The target was a MarR family DNA-binding transcriptional regulator from Ferrimonas, or possibly one domain of it.

Target sequence: MTASKPLVELQQFLPYRMASTASHISQGLAQVYGQAPFSLALAEWRILAQLARSGEANAKVIAQLTDMDKTKVSRGVKTLEAKGLLHKRQDSQDNRATNLSLNQQGWQLYRDLAPLALAWESSLLSALTDAERQALFQILDKLDRQLERPVLID

Starting minibinder sequence: SLLEEGERIKEEAKNVDSMDKEEFEKFAKKSKEIFALLYSEYRKSGSEEAKEMFYELFLMYVEMNRRRQ

This is the structural model for those sequences.
Amino acid sequence: MTASKPLVELQQFLPYRMASTASHISQGLAQVYGQAPFSLALAEWRILAQLARSGEANAKVIAQLTDMDKTKVSRGVKTLEAKGLLHKRQDSQDNRATNLSLNQQGWQLYRDLAPLALAWESSLLSALTDAERQALFQILDKLDRQLERPVLID
Amino acid sequence: SLLEEGERIKEEAKNVDSMDKEEFEKFAKKSKEIFALLYSEYRKSGSEEAKEMFYELFLMYVEMNRRRQ
Repeated sequence: MTASKPLVELQQFLPYRMASTASHISQGLAQVYGQAPFSLALAEWRILAQLARSGEANAKVIAQLTDMDKTKVSRGVKTLEAKGLLHKRQDSQDNRATNLSLNQQGWQLYRDLAPLALAWESSLLSALTDAERQALFQILDKLDRQLERPVLID
Repeated sequence: SLLEEGERIKEEAKNVDSMDKEEFEKFAKKSKEIFALLYSEYRKSGSEEAKEMFYELFLMYVEMNRRRQ
């Protein structure tokens, strides 16, 4: 180890540490929605969850709200449609927009799956005290606000 | 019955930490097969008993798979 050269200690470097932990959390949650009988890909889970929240949306809005590229959204929508989970409605005012919502089977799948996703999160967070849980989200809020400040303001 | 198989899975799970790799893989596969059938039965019949057993086995599986990682 050449301590005289500047080294970034990656496990104590927040960008690396946050990305690593987020990746592990994502992999863990995938064992919930990706496992039979649900068998959803990440994009499908995100689209399903977003439509449950929004009610109805087109693919562009879904891509924006889920922070996914449009190609992944399009493929996920096609798969969810093939699984019989979506209702499609042509927008009468924009003939190129197709509005998507969950049909009865899609809602039922989400209602069965959401409690399991929340139980998984609760199990993860059980390693934390109540105070630590509150502090974690407060810290994330502060960091988000700091990142929204203009670069010219130090 | 399917509920009886579910109960046997729950009982066997108490020994999961003592299983070797091959034993665990067999148990995990069996567990997944059983809870998938329970979910299908719940969706087909509306059985609350099948739903409850499915949730127990599913959450148990997620936890034991995490511990064995």

All structures and binding effects here were computed rather than measured, and may be mistaken.

## Step 1: Ser31 to Ile and Phe35 to Lys

Two replacements were made in the binder's second helix. Ser31 had no steady contact with the target, while Phe35 rested against target Gln35 and Pro37. Together they were predicted to stabilize the complex, and both entered the baseline.

Ile31 made no lasting contact either. Lys35 formed a hydrogen bond to target Gln35, and binder Tyr39 lost its contact with target Phe38. A polar side chain may have suited the neighboring glutamine, but the gain could not be assigned to either replacement alone.

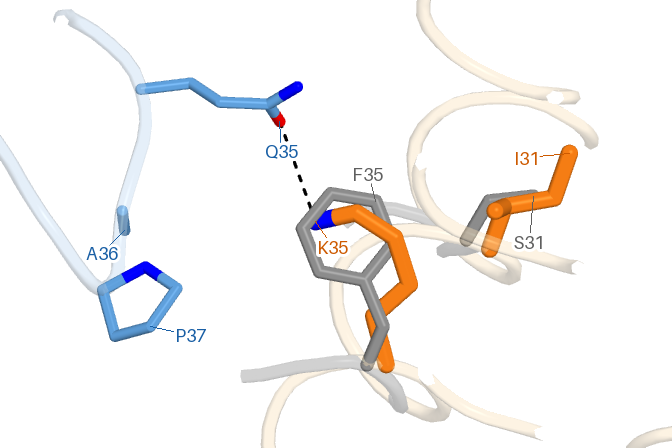
Phe35 to Lys and Ser31 to Ile, with old side chains in gray, new ones in orange, and target Gln35, Ala36 and Pro37 in blue. Only one of the repeated predictions is pictured each time, with dashes for its possible hydrogen bonds; the text counts only contacts that most of the models share.

## Step 2: Ala50 to Leu

Binder Ala50, in the third helix, did not engage the target. With leucine there, predicted binding was about the same, and the baseline was kept. The larger side chain also found no partner, so its added hydrophobic surface probably contributed nothing to the interface.

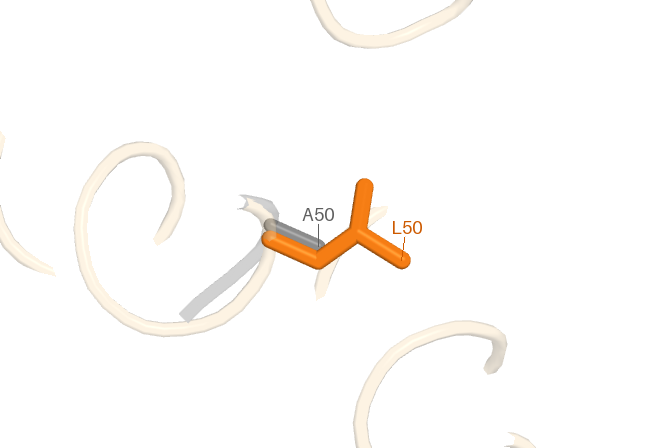
Ala50 to Leu, with no target residue near enough to be drawn.

## Step 3: Lys51 to Leu

The next binder residue, Lys51, also lacked a steady target contact. Exchanging its charge for a hydrophobic side chain had no clear predicted effect, and lysine stayed. Leu51 remained out of contact as well.

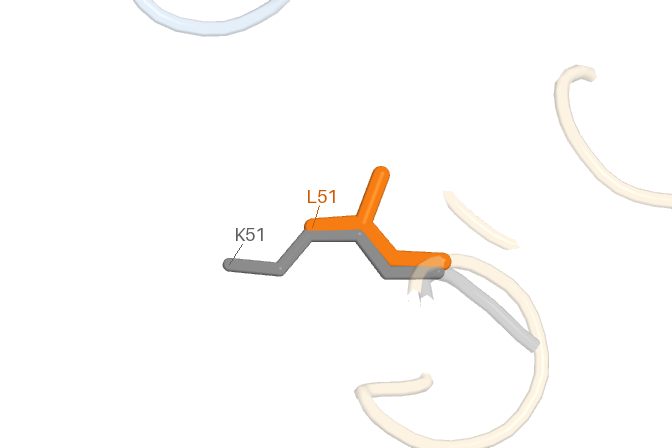
Lys51 to Leu, with no target residue in range.

## Step 4: Tyr55 to Phe

In the binder's third helix, Tyr55 lay against target Pro115 and Leu116 and hydrogen-bonded to the backbone of Asp112. Removing its hydroxyl left predicted binding essentially unchanged, so the replacement was not adopted.

Phe55 contacted the same target residues without the hydrogen bond. This suggested that the bond had offered little net benefit, as can happen when a polar group must give up water to form one.

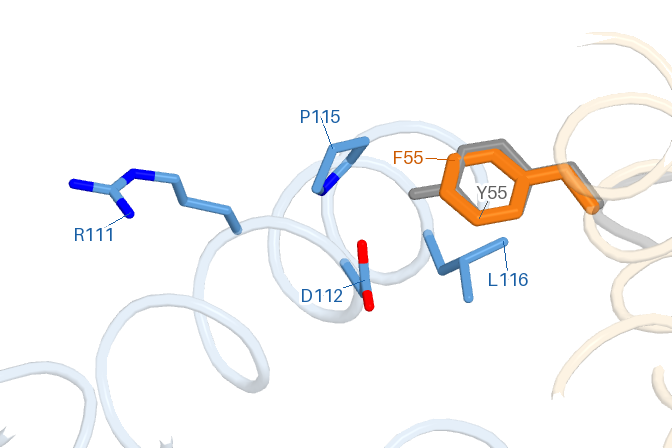
Tyr55 to Phe beside target Arg111, Asp112, Pro115 and Leu116.

## Step 5: Tyr55 to Gln

Binder Tyr55 was replaced again, this time losing both the ring that touched target Pro115 and Leu116 and the hydroxyl that reached the Asp112 backbone. Glutamine was predicted to boost binding and was carried forward.

Gln55 retained only the contact with Leu116, so the contacts alone did not explain the gain. A slimmer, flexible side chain that favors helices may have fitted this spot more easily than either aromatic ring.

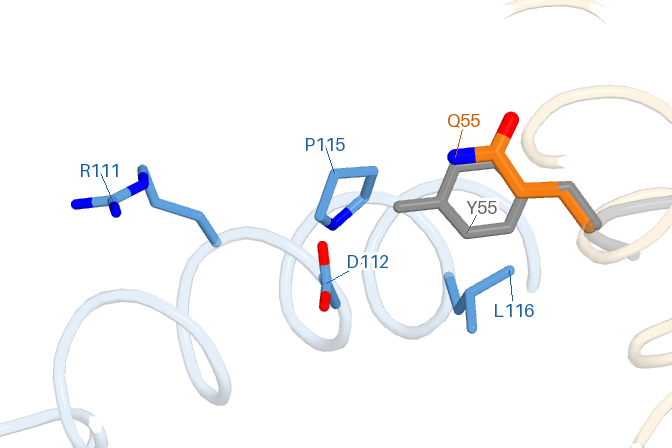
Tyr55 to Gln, shown with target Arg111, Asp112, Pro115 and Leu116.

## Step 6: Tyr39 to Thr and Phe58 to Tyr

Tyr39, in the binder's second helix, touched target Pro37 and Asp112 and hydrogen-bonded to the latter. Phe58, in the third, sat among target Val32, Gln35, Phe38 and Leu116. The pair of replacements was predicted to destabilize the complex severely and was discarded.

The binder could no longer be placed reliably on the target, so no new contacts could be read. Threonine may have been too short to stand in for tyrosine, and a hydroxyl at position 58 may have been costly in largely hydrophobic surroundings. Their effects could not be separated.

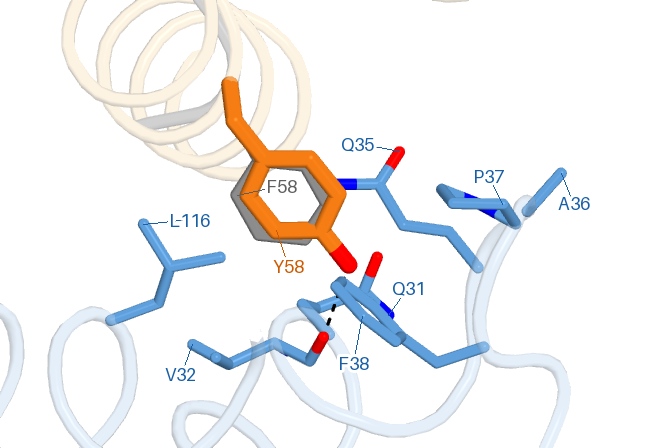
Phe58 to Tyr among target Gln31, Val32, Gln35, Ala36, Pro37, Phe38 and Leu116.

## Step 7: Lys32 to Glu

Lys32, in the binder's second helix, had touched target Gln35 in the starting design but had no steady contact in the baseline. Reversing its charge made little difference to predicted binding, and the baseline stood.

Glu32 did not engage the target. Binder Lys35 lost the hydrogen bond that it had by then been making to the backbone of target Ala36, which hinted that this bond was dispensable.

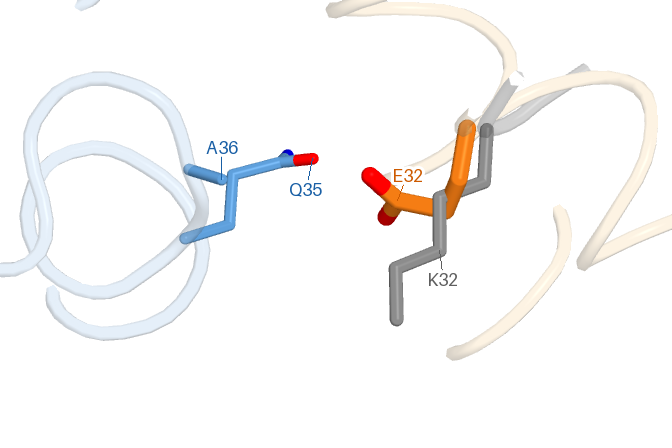
Lys32 to Glu near target Gln35 and Ala36.

## Step 8: Lys35 to Gln

This step replaced binder Lys35 itself, the hydrogen-bond donor to the backbone of target Ala36. The complex was predicted to be about as stable as before, and lysine was retained.

The new glutamine held no steady contact, but binder Lys32 gained hydrogen bonds to target Gln35 and the Ala36 backbone. The lysine one helical turn away may thus have compensated for the one removed.

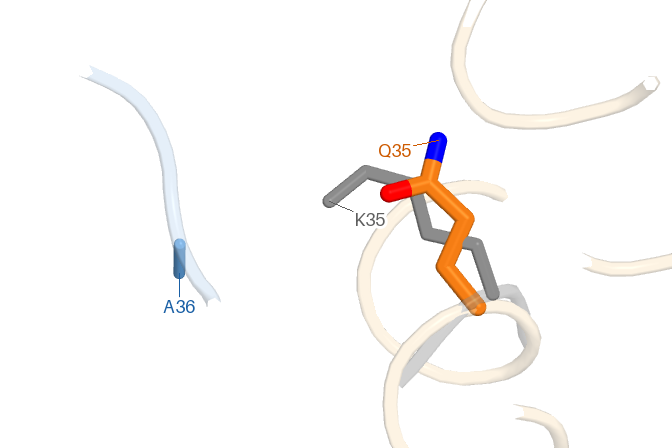
Binder Lys35 to Gln next to target Ala36.

## Step 9: Glu22 to Lys

Binder Glu22 lay early in the second helix, clear of the target. Predicted binding held level after this charge reversal, which was not kept. Lys22 made no contact either, and was probably too distant for its charge to matter.

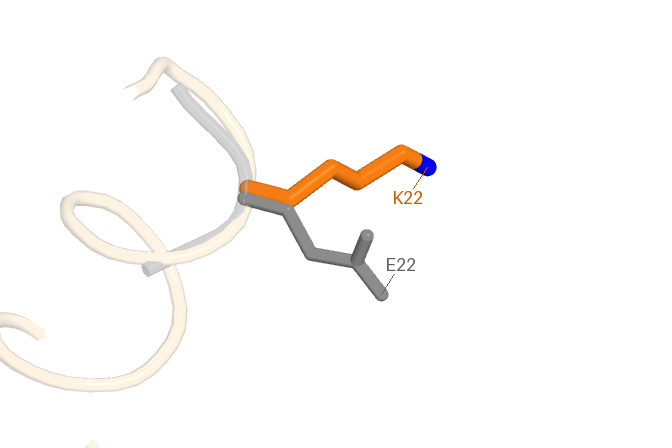
Glu22 to Lys, with no target residue close enough to show.

## Step 10: Gln55 to Val

Binder Gln55, which leaned on target Leu116, was exchanged for a small hydrophobic residue. Predicted binding was much weaker, and glutamine stayed in the baseline.

Val55 still touched Leu116, so no lost contact accounted for the drop. Unlike glutamine, tyrosine and phenylalanine, valine branches at its beta carbon. That bulk close to the backbone may have strained the helix or spoiled its fit against the target.

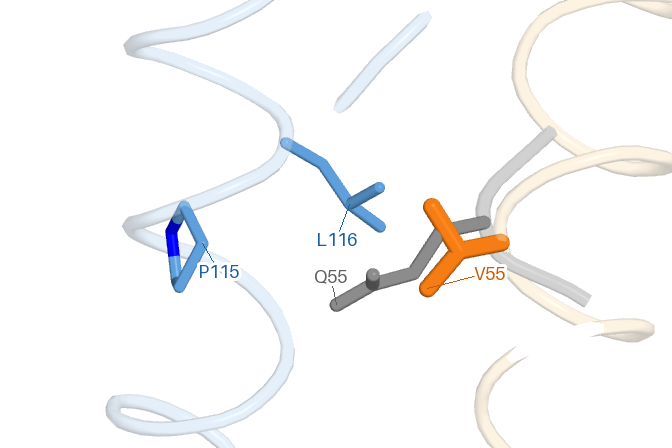
Gln55 to Val beside target Pro115 and Leu116.

## Step 11: Arg43 to Gln

Arg43, near the end of the binder's second helix, rested on target Gln108. The replacement with glutamine was predicted to diminish binding and was dropped.

Gln43 only grazed target Asp112, and binder Tyr42 no longer packed against that residue. Arginine's reach, and perhaps its positive charge near the acidic Asp112, seemed to help here. The two had formed a salt bridge in the starting design, although not in the baseline.

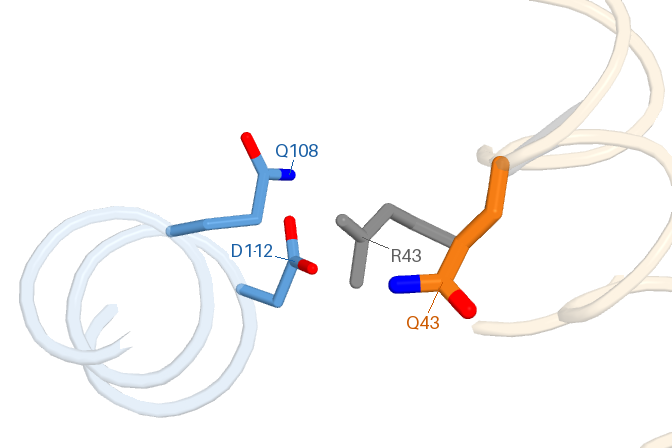
Arg43 to Gln with target Gln108 and Asp112.

## Step 12: Arg43 to Tyr

An aromatic ring was next put in place of binder Arg43, at its contact with target Gln108. This was predicted to destabilize the complex greatly, so arginine remained.

Tyr43 still lay against Gln108, which left the size of the loss unexplained by contacts. Both replacements at this position removed a positive charge, and the rigid ring may also have been harder to accommodate than glutamine.

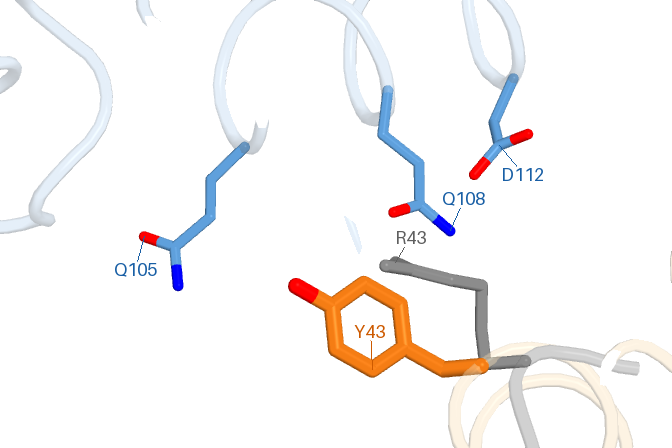
Arg43 to Tyr near target Gln105, Gln108 and Asp112.

## Step 13: Tyr39 to Ile and Phe54 to Ile

Two aromatic binder residues became isoleucine. Tyr39 had spanned target Pro37 and Asp112, with a hydrogen bond to the aspartate, while Phe54 in the third helix had pressed against target Pro37 and Phe38. Predicted binding was far weaker, and neither replacement was kept.

No dependable bound arrangement emerged. Isoleucine is hydrophobic but lacks the reach and flat face of a ring, so the packing around Pro37 may have given way. Either replacement, or both, could have been responsible.

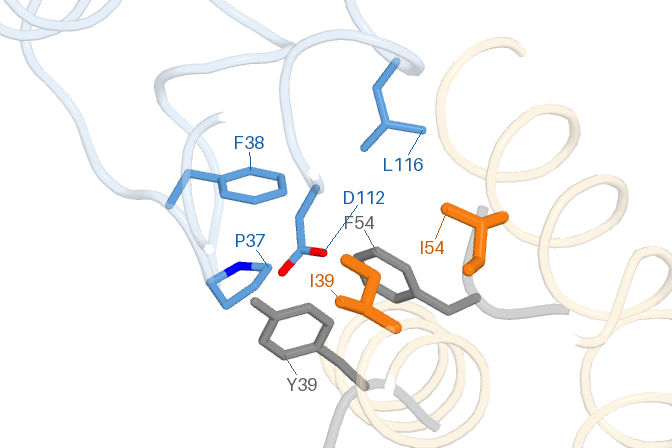
Tyr39 to Ile and Phe54 to Ile, with target Pro37, Phe38, Asp112 and Leu116.

## Step 14: Ala36 to Leu

The binder's Ala36, in the second helix, had no steady contact with the target. Lengthening it to leucine was predicted to stabilize the complex, and this design became the baseline.

Leu36 reached the target's own Ala36 and Pro37. Binder Phe54 also gained contact with target Leu116, and binder Phe58 with target Pro37. Leucine probably filled a space beside the nonpolar part of the target loop and helped the nearby rings settle. Unlike the leucines at positions 50 and 51, it had target surface within reach.

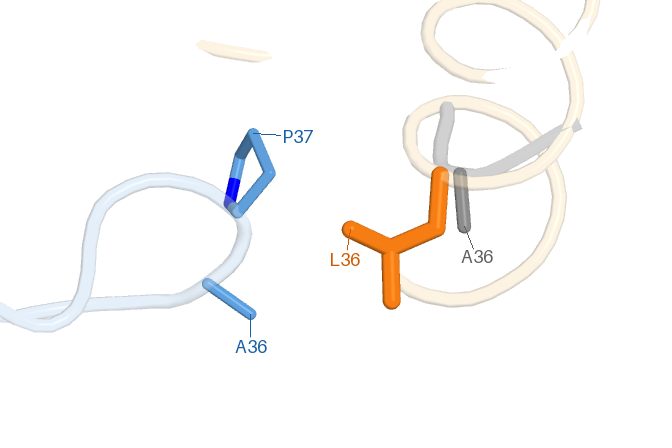
Binder Ala36 to Leu beside target Ala36 and Pro37.

## Step 15: Asn15 to Lys

Asn15 sat in the binder's first helix, outside the interface. Adding a positive charge there was predicted neither to boost nor to diminish binding appreciably, and asparagine was retained. Lys15 likewise had no target partner, the likely reason for the indifference.

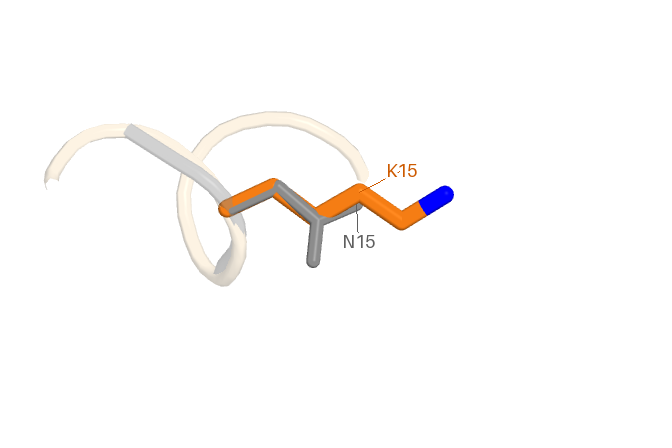
Asn15 to Lys, with no target residue nearby to draw.

## Step 16: Asp20 to Ser and Ser40 to Lys

Neither Asp20, in a binder loop, nor Ser40, in the second helix, was in steady contact with the target. Replacing both left predicted binding about where it had been, and the baseline did not change.

Neither new residue engaged the target. The pair made the binder more positive, which suggested that net charge alone offered little.

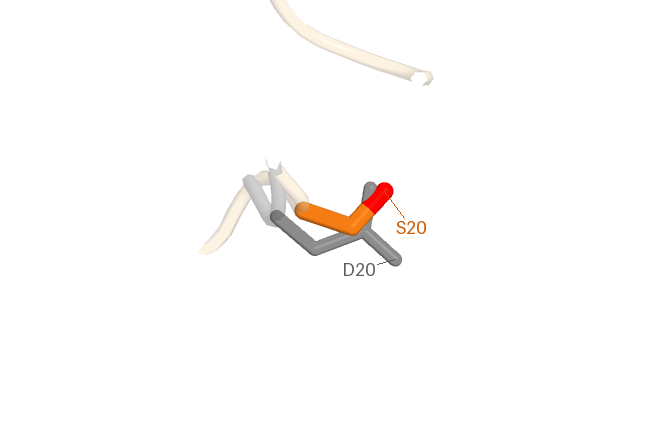
Asp20 to Ser, with no target residue within drawing distance.

## Step 17: Ser1 to Gly

Ser1, in the loop at the binder's amino terminus, had no lasting target contact. Glycine brought no appreciable change in predicted binding and was not adopted. It too stayed off the target, where extra flexibility presumably mattered little.

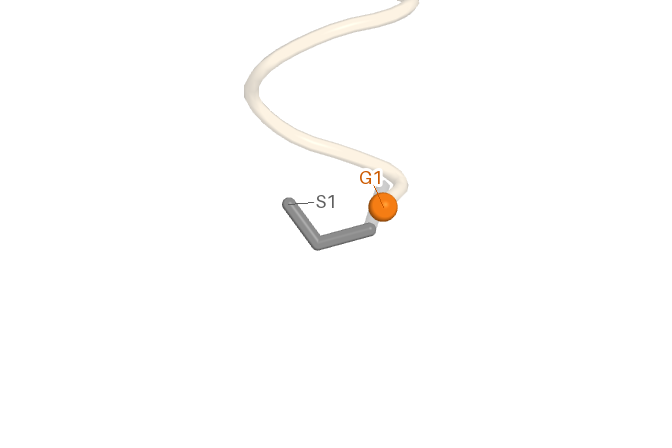
Ser1 to Gly, with no target residue close enough to appear.

## Step 18: Tyr39 to Val

Binder Tyr39, which lay against target Pro37 and Asp112 and hydrogen-bonded to Asp112, was now replaced on its own. Valine was predicted to diminish binding sharply, and tyrosine was kept.

Val39 only brushed those two residues. Binder Tyr42 lost its hydrogen bond to target Gln108 and its packing against Asp112, and binder Lys35 lost its bond to the target Ala36 backbone. A salt bridge gained between binder Arg43 and target Asp112 did not make up the difference. Tyrosine appeared to seat the second helix on the target, a reading consistent with the two paired steps that had also put a short, branched residue here.

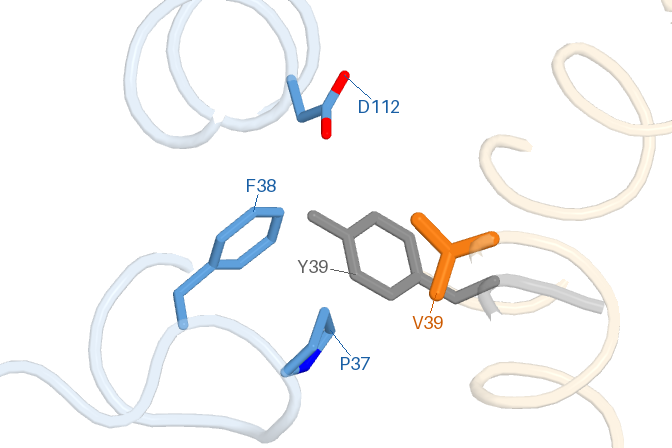
Tyr39 to Val with target Pro37, Phe38 and Asp112.

## The resulting design

The best design was the baseline set in step 14, carrying Ser31 to Ile, Phe35 to Lys, Ala36 to Leu and Tyr55 to Gln. Its predicted binding was much stronger than that of the starting design, and its interface was modelled with confidence.

Final sequence: SLLEEGERIKEEAKNVDSMDKEEFEKFAKKIKEIKLLLYSEYRKSGSEEAKEMFQELFLMYVEMNRRRQ

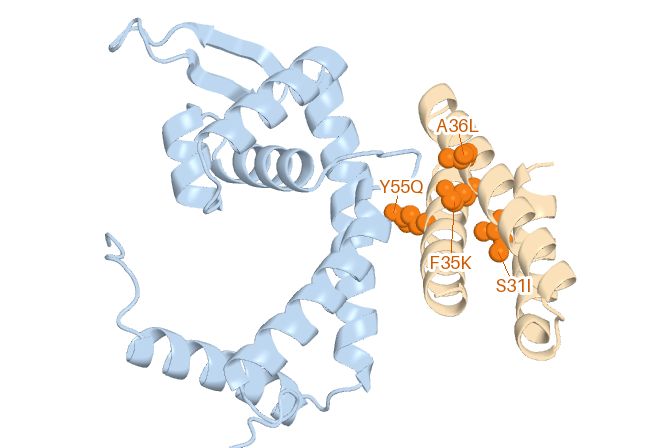
The whole final complex, with the target in pale blue, the binder in pale orange, and side chains that differ from the start as orange spheres.

## What the predictions favored

The predictions favored a binder that covered target Pro37, Phe38 and Leu116 with hydrophobic side chains and met Gln108 and Asp112 with polar ones. Binder Tyr39 linked the two regions, apparently through its long ring and hydroxyl. Binder Phe54 and Phe58 covered the hydrophobic patch, though each was replaced only alongside Tyr39, so their separate importance remained uncertain. At binder position 36, leucine was preferred to alanine against the target loop.

On the polar side, binder position 43 favored long, positive arginine over glutamine and especially tyrosine. Position 55 did best with flexible glutamine, despite facing target Leu116, and position 35 accepted lysine or glutamine. Binder Tyr42 hydrogen-bonded to target Gln108 and Asp112, binder Leu59 touched target Leu116 and Ala119, and binder Val62 and Asn65 met target Gln31, but none of these was varied.

The predictions argued against short, beta-branched residues at binder positions 39 and 55, and against giving up Arg43. Changes of charge or hydrophobicity outside the interface did little on their own, while added nonpolar bulk was favored at position 36, where it could reach the target loop.